Side-chain swaps in a nanobody against a beta-lactamase-related domain-containing protein from Mycobacteriaceae

Target sequence (possibly one domain of the protein): MPGDPTATVWASTFVPAKSPIPGYGQDGYSVAWVDTPDGRLQVLVLGPRPEPGTVGRVVEKTLGDIATVVFEGDPT

Starting nanobody, numbered sequentially along the chain: QVQLVESGGGLVQAGGSLRLSCAASRSSDGIILMGWYRQAPGKQRELVADIFNVGTTIYADSVKGRFTIARDNAKNTAYLQMNSLKPEDTAVYYCNAFDILGERPNLWGQGTQVTVSS

Here is the predicted structure of the unmutated complex.
């Protein structure tokens, strides 16, 4: 069974600079510290900067040609 | 395979200062964050300070105004200047780096003990 990817944002910030990943964050990007059952992680964010307390998931995505784990907020 | 090499730490009296260093073993344009977490016995690891490659800094409230993080991108090295140390700052301090281009993006140092006596 897949594990629970649930994550809650502890803190986040927006970096107003071009990311080094082609095709991702070319006008800026967000980084979040998220709490998971396995501890606190630093992850890139898909979508807008999430506020503290935002619930979502940590999921594997390909950004440019880099596979990494990102935070994605739950749809409302 | 980037490695983090930590130095600094030790025993200091309350009110004293220490400086921690953390060097990445090679240059990477993908190292967007360097910083420190700390863990005291029986407590969860907590963020102390982070610095972005573009210079933006984040500090835990408990250290704001006392600790300063800096980064020398040419040397791939971060520094944590810890002033006005208190006994509650006693912990193992772990250097952390986030390399978004690496196969292992979340990098951790070995940790260094900081002990502040009253």
């Amino acid at each position: 069974m897949p594990g629970d990817p649930t994550a809650t944002v502890w803190a986040s910030t927006f970096v107003p600079a071009k990311s080094p990943i082609p095709g991702y964050g070319q006008d800026g990007y967000s980084v979040a510290w998220v709490d998971t059952p396995d501890g606190r992680l630093q992850v890139l964010v898909l979508g807008p900067r999430p506020e503290p307390g935002t619930v979502g998931r940590v999921v594997e995505k390909t950004l440019g040609d880099i596979a990494t784990v990102v935070f994605e907020g739950d749809p409302t | 395979q980037v490695q983090l090499v930590e130095s600094g730490g030790g025993l200091v009296q309350a009110g004293g200062s220490l400086r921690l260093s953390c060097a990445a073993s090679r240059s990477s344009d993908g190292i967007i964050l360097m910083g420190w977490y700390r863990q005291a016995p029986g407590k969860q690891r907590e963020l102390v300070a982070d610095i972005f490659n573009v210079g933006t800094t984040i500090y835990a409230d408990s250290v704001k105004g006392r600790f300063t993080i800096a980064r020398d991108n040419a040397k791939n090295t971060a520094y944590l200047q810890m002033n006005s140390l208190k006994p509650e700052d006693t912990a193992v301090y772990y250097c952390n780096a986030f390399d978004i281009l690496g196969e292992r993006p979340n990098l951790w140092g070995q940790g260094t003990q900081v002990t502040v006596s009253s």

All structures and binding changes here are computed predictions, not measurements.

1. Can you tell me whether I100V improves this binder's affinity for the target? Yes, predicted affinity improves. In the binder's CDR3, Val100 rests against the target's Pro20, Ile21 and Leu44 just as Ile100 does, and nearby Phe98 gains contact with target Val31. Losing a methyl group may let the loop settle more closely on this nonpolar patch. This candidate becomes the current lead.

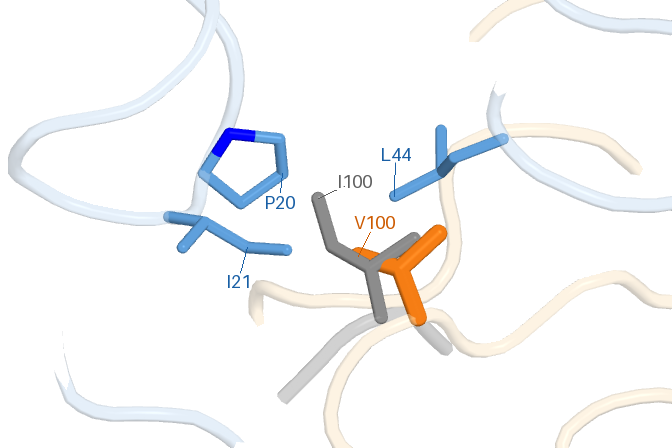
I100V beside target Pro20, Ile21 and Leu44, with the old side chain gray, the new one orange and target residues blue. Dashes in these pictures mark polar contacts in a single prediction; only those that persist from model to model count as bonds in the text.

2. After F52N+F98G+N106D, how well does the binder bind? Far less well than the current lead, by prediction. In the lead, CDR2's Phe52 lies on target Thr13, Val15 and Val31, while CDR3's Phe98 covers Val31, Gln42, Val43 and Leu44, and Asn106 hydrogen-bonds to the Gln42 backbone. The candidate has no reliable placement. Removing both rings plausibly costs much buried surface, though no swap is isolated.

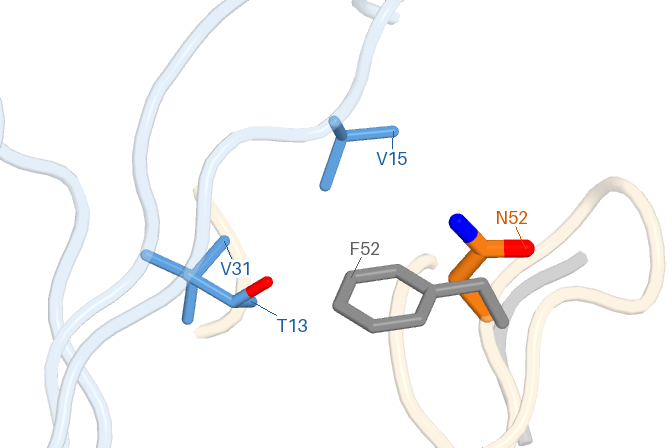
F52N, laid onto the earlier design's pose, with target Thr13, Val15 and Val31.

3. Does G30E+N96L+N106W affect binding? It seems to: predicted binding weakens sharply, leaving no dependable pose. Binder Gly30, in CDR1, only grazes target Pro20, but CDR3's Asn96 and Asn106 both hydrogen-bond to target Gln42. Leucine's side chain cannot form such a bond and tryptophan is much bulkier, so disruption around Gln42 is one possible cause.

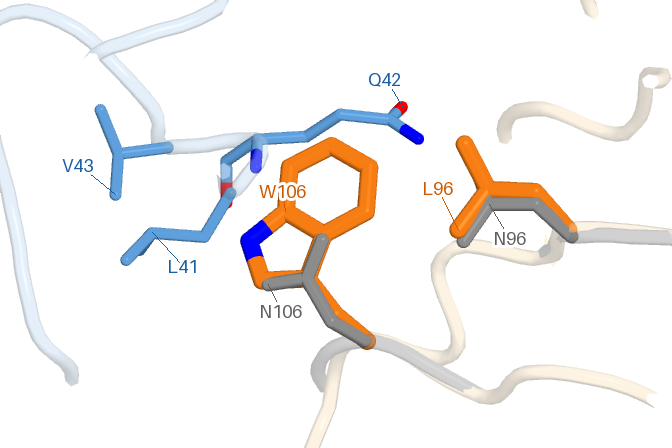
N106W and N96L, laid onto the earlier design's pose, with target Leu41, Gln42 and Val43.

4. Does V100G improve affinity? No, predicted affinity drops steeply. Binder Val100 fills the space against target Pro20, Ile21 and Leu44, and with glycine there the complex becomes uncertain. Glycine offers no side chain and loosens the backbone, so this patch appears to need some hydrophobic bulk.

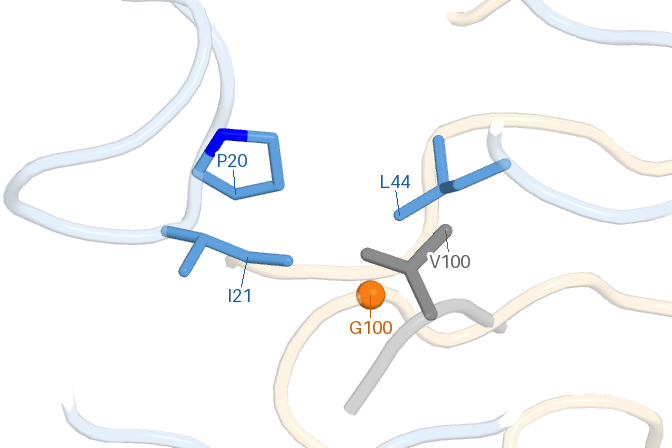
V100G with target Pro20, Ile21 and Leu44.

5. How well does the binder bind after L33W? Probably much less well than the current lead. The binder's Leu33, in CDR1, leans on the target's Trp33, and the swap leaves no trustworthy pose. A large, rigid indole may simply not fit where leucine does.

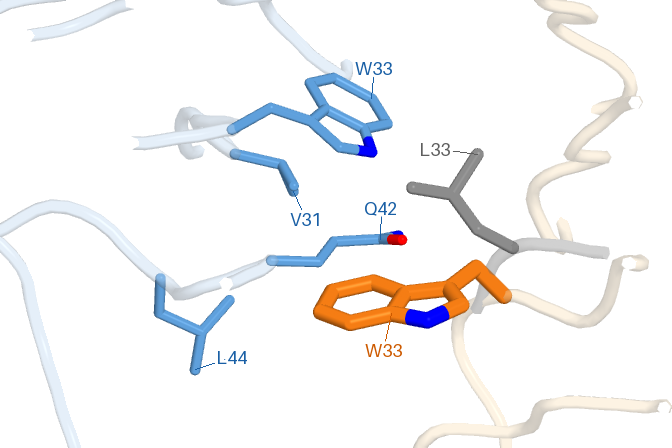
L33W with target Val31, Trp33, Gln42 and Leu44.

6. Does L33F change how the binder binds? It seems to: modelled binding is far weaker. Phenylalanine is smaller than tryptophan, yet putting it where binder Leu33 meets target Trp33 also leaves the pose unresolved. Together, these single swaps suggest a space that suits an aliphatic chain better than a flat ring.

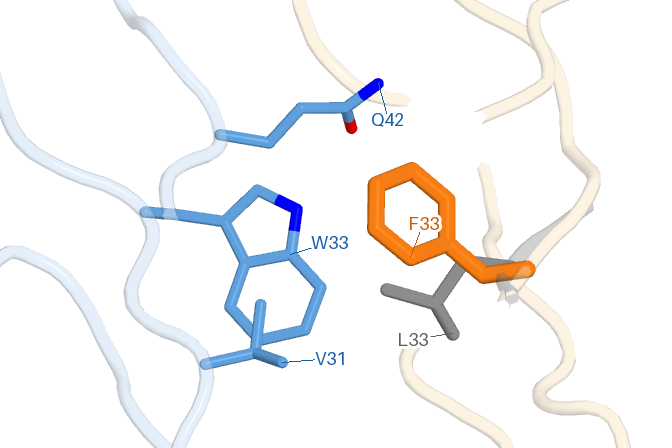
L33F with target Val31, Trp33 and Gln42.

7. Can you say whether I32T+N106A improves affinity? No, computed affinity falls a long way, and no convincing complex emerges. Binder Ile32, in CDR1, sits against target Pro20 and Tyr29, and threonine is smaller and more polar. Alanine, meanwhile, removes the amide with which binder Asn106 reaches the target's Gln42 backbone. Either loss could matter.

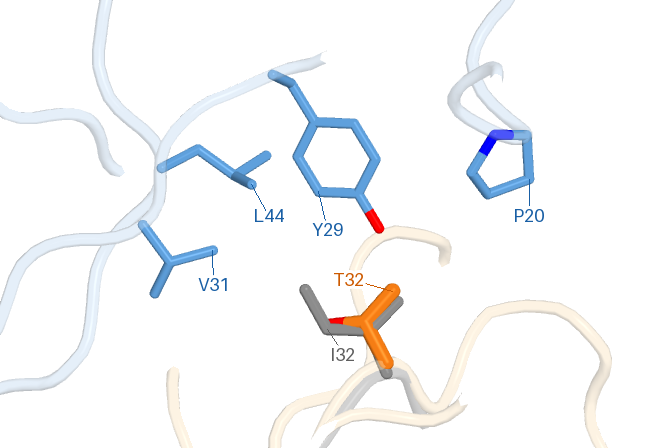
I32T with target Pro20, Tyr29, Val31 and Leu44.

8. After G30Q+L33F, how well does the binder bind? Probably far less well, with no settled pose. Binder Gly30 hardly reaches target Pro20, whereas binder Leu33 contacts target Trp33. Since L33F alone has a similar predicted effect, all we learn about Gln30 is that it does not rescue it.

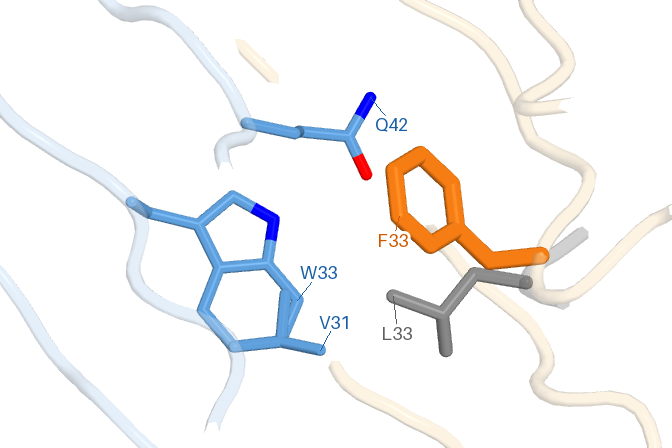
L33F with target Val31, Trp33 and Gln42.

9. Does F98V affect binding? It seems to: predicted binding weakens greatly. Binder Phe98 spreads across target Val31, Gln42, Val43 and Leu44, while the valine candidate cannot be placed with confidence. Valine is hydrophobic too, so the ring's reach and broad face are probably what this strand surface requires.

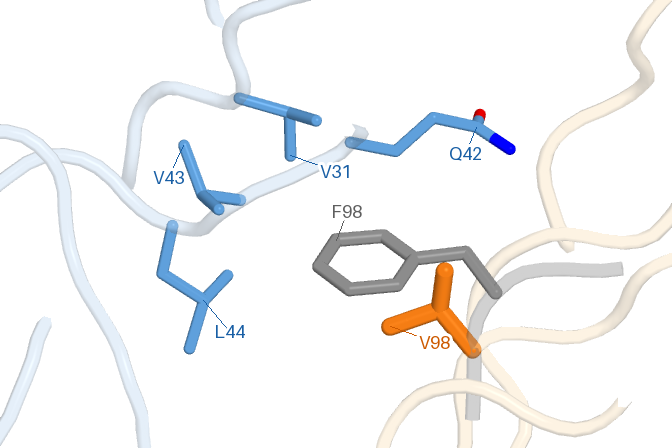
F98V with target Val31, Gln42, Val43 and Leu44.

10. Does I32Q+N106Q improve affinity? No, predicted affinity drops heavily. Binder Gln32 keeps isoleucine's contacts with target Pro20 and Tyr29 and adds a hydrogen bond to Tyr29, while binder Gln106 preserves the bond to the target's Gln42 backbone. The contacts do not explain the loss, and an extra hydrogen bond evidently guarantees nothing.

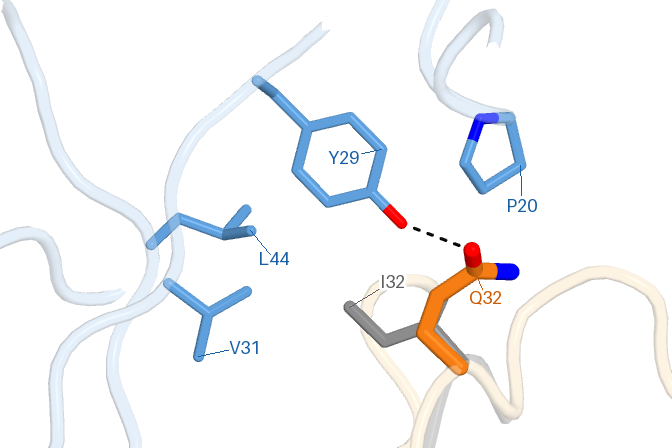
I32Q with target Pro20, Tyr29, Val31 and Leu44.

11. How well does the binder bind after F52L+E103G? Probably far better than the current lead, which it replaces. Binder Leu52 keeps target Val15 but gives up Thr13 and Val31, and CDR3 position 103 has no lasting contact before or after. The binder's framework engages more: Tyr37 meets target Gln42, Leu47 meets Arg40, and Gln44 hydrogen-bonds to the Pro37 backbone. Meanwhile, binder Phe98 loses target Val31 and Asn106 loses its bond to the Gln42 backbone. A smaller side chain or a more flexible loop may let the binder reseat itself, but neither swap can claim the credit.

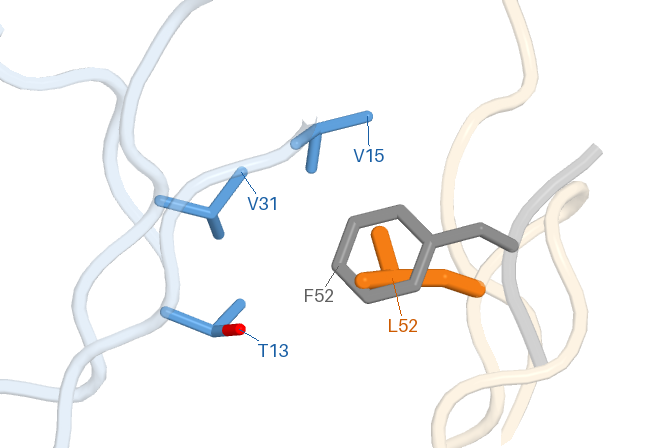
F52L with target Thr13, Val15 and Val31.

12. Does I32V+F98G+L101W affect binding? It seems to: computed binding is much weaker, with no credible pose. In the new lead, binder Ile32 touches target Pro20, Phe98 covers Gln42, Val43 and Leu44, and CDR3's Leu101 lies against Pro20, Ile21 and Ile66. Losing the Phe98 ring is a likely contributor, given F98V, though tryptophan at 101 could also crowd the target's loop.

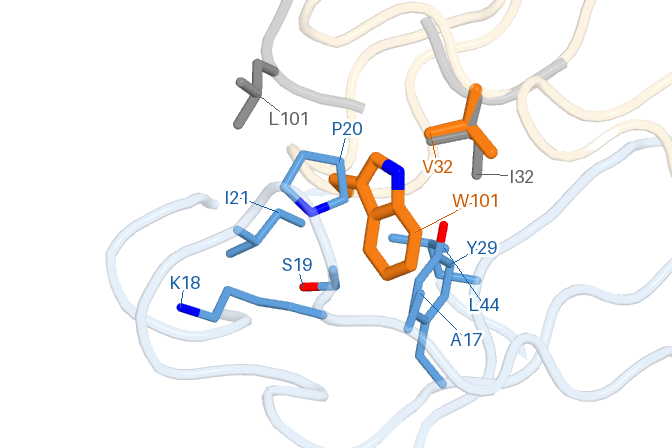
L101W and I32V, laid onto the earlier design's pose, with target residues including Pro20, Ile21, Tyr29 and Leu44.

13. Can you tell me whether G30T+F98L improves affinity? No, expected affinity drops markedly. Binder Thr30 makes fuller contact with target Pro20 than glycine does, but Leu98 only brushes Gln42 and lets go of Val43 and Leu44. Binder Leu101 also loses target Ile21, and binder Gln44 its bond to the Pro37 backbone. Leucine appears unable to stand in for the ring, although Thr30 may share the blame.

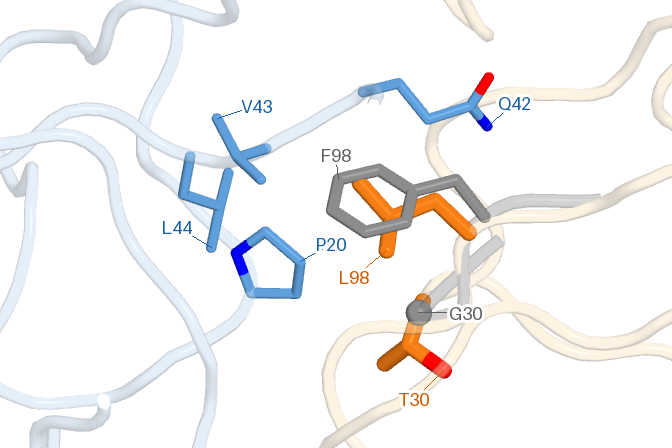
F98L and G30T with target Pro20, Gln42, Val43 and Leu44.

14. After I32V+I58V+V100L, how well does the binder bind? Probably much less well. Binder Val32 leaves target Pro20 and only skims Tyr29. CDR2's Val58 retains target Trp10 and Trp33, and Leu100 retains Pro20, Ile21 and Leu44, but neighboring Leu101 slips off Ile21. A looser grip on the target's Pro20–Ile21 loop may be responsible, though the swaps cannot be separated.

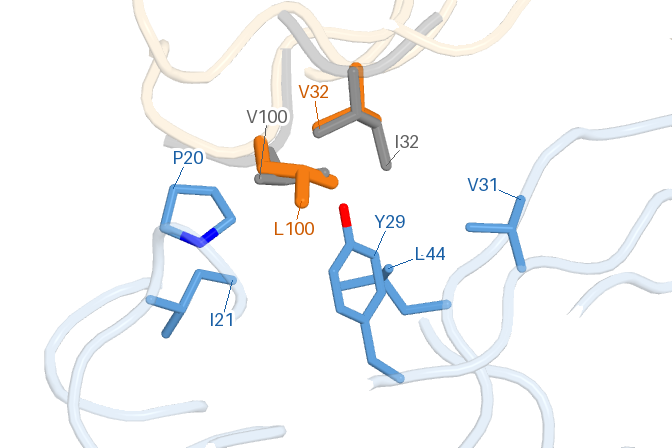
V100L and I32V with target Pro20, Ile21, Tyr29, Val31 and Leu44.

15. Does N106H affect binding? It seems to: predicted binding improves. In the current lead, binder Asn106 scarcely reaches target Gln42. His106 lies against Leu41 and Gln42 and hydrogen-bonds to both the backbone and side chain of Gln42. A compact ring with polar nitrogens seems well suited to packing and bonding along this strand. This candidate takes the lead.

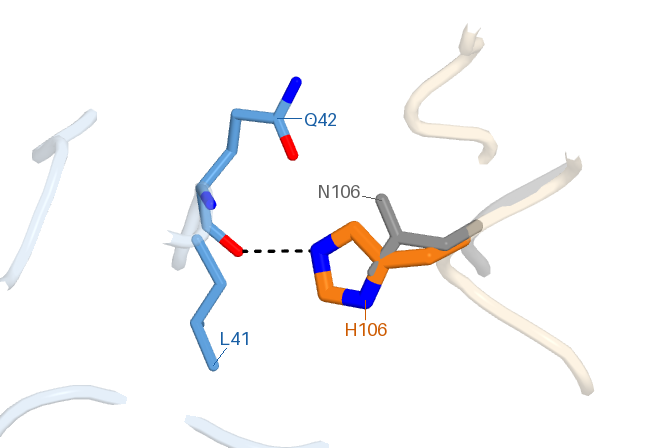
N106H with target Leu41 and Gln42.

16. Does L33I+N53D+G102S improve affinity? Yes, predicted affinity improves. Binder Leu33 touches target Trp33 and Gln42, whereas Ile33 keeps only Gln42, and binder Leu52 now meets that tryptophan. Positions 53 in CDR2 and 102 in CDR3 make no persistent contact before or after. Repacking around target Trp33 may help, as may changes in loop shape, but no swap is tested alone. All are carried forward.

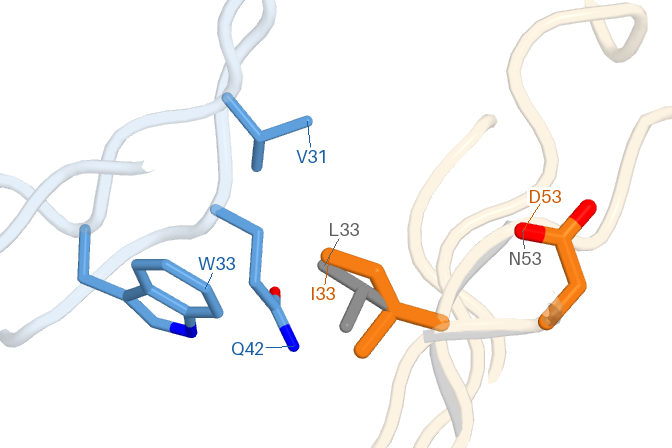
L33I and N53D with target Val31, Trp33 and Gln42.

The best design overall carries L33I+F52L+N53D+V-for-Ile at 100 (I100V) together with G102S+E103G+N106H. It has a confidently modelled interface and is predicted to bind far better than the starting nanobody.

Final sequence: QVQLVESGGGLVQAGGSLRLSCAASRSSDGIIIMGWYRQAPGKQRELVADILDVGTTIYADSVKGRFTIARDNAKNTAYLQMNSLKPEDTAVYYCNAFDVLSGRPHLWGQGTQVTVSS

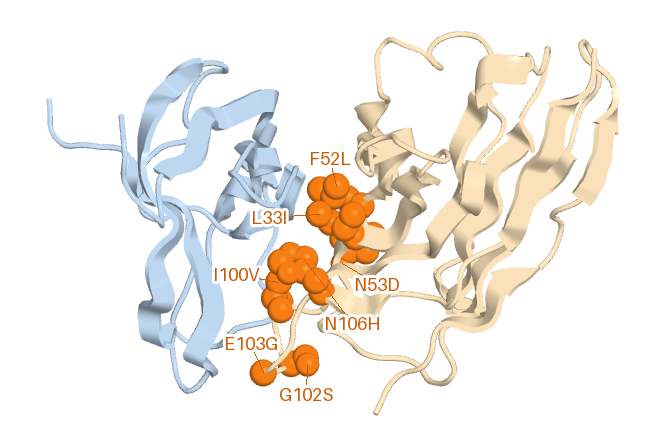
The whole final complex, with the target pale blue, the binder pale orange and side chains that differ from the start as orange spheres.

For this target, the predictions favor a binder that covers nonpolar surface while supplying polar partners around target Gln42. Binder position 98 wants phenylalanine across target Gln42, Val43 and Leu44. The target's Pro20–Ile21 loop suits aliphatic side chains: valine at binder position 100, with Ile32 and Leu101 retained. Histidine is favored at 106, and binder Asn96 and Asp50 also hydrogen-bond to Gln42, with Asp50 bonding to target Trp33 as well. Binder Leu47, Leu52 and Ile58 cover the target's Trp10 and Trp33 between them, while position 33 suits isoleucine or leucine. Leu52 and Ile33 earn their places only as parts of combinations.

The predictions argue most clearly against aromatic rings at binder position 33, a smaller side chain at 98 and glycine at 100. Changes at binder positions 30, 32, 96 and 101 appear only in combinations predicted to bind worse, so they call for caution without being individually ruled out.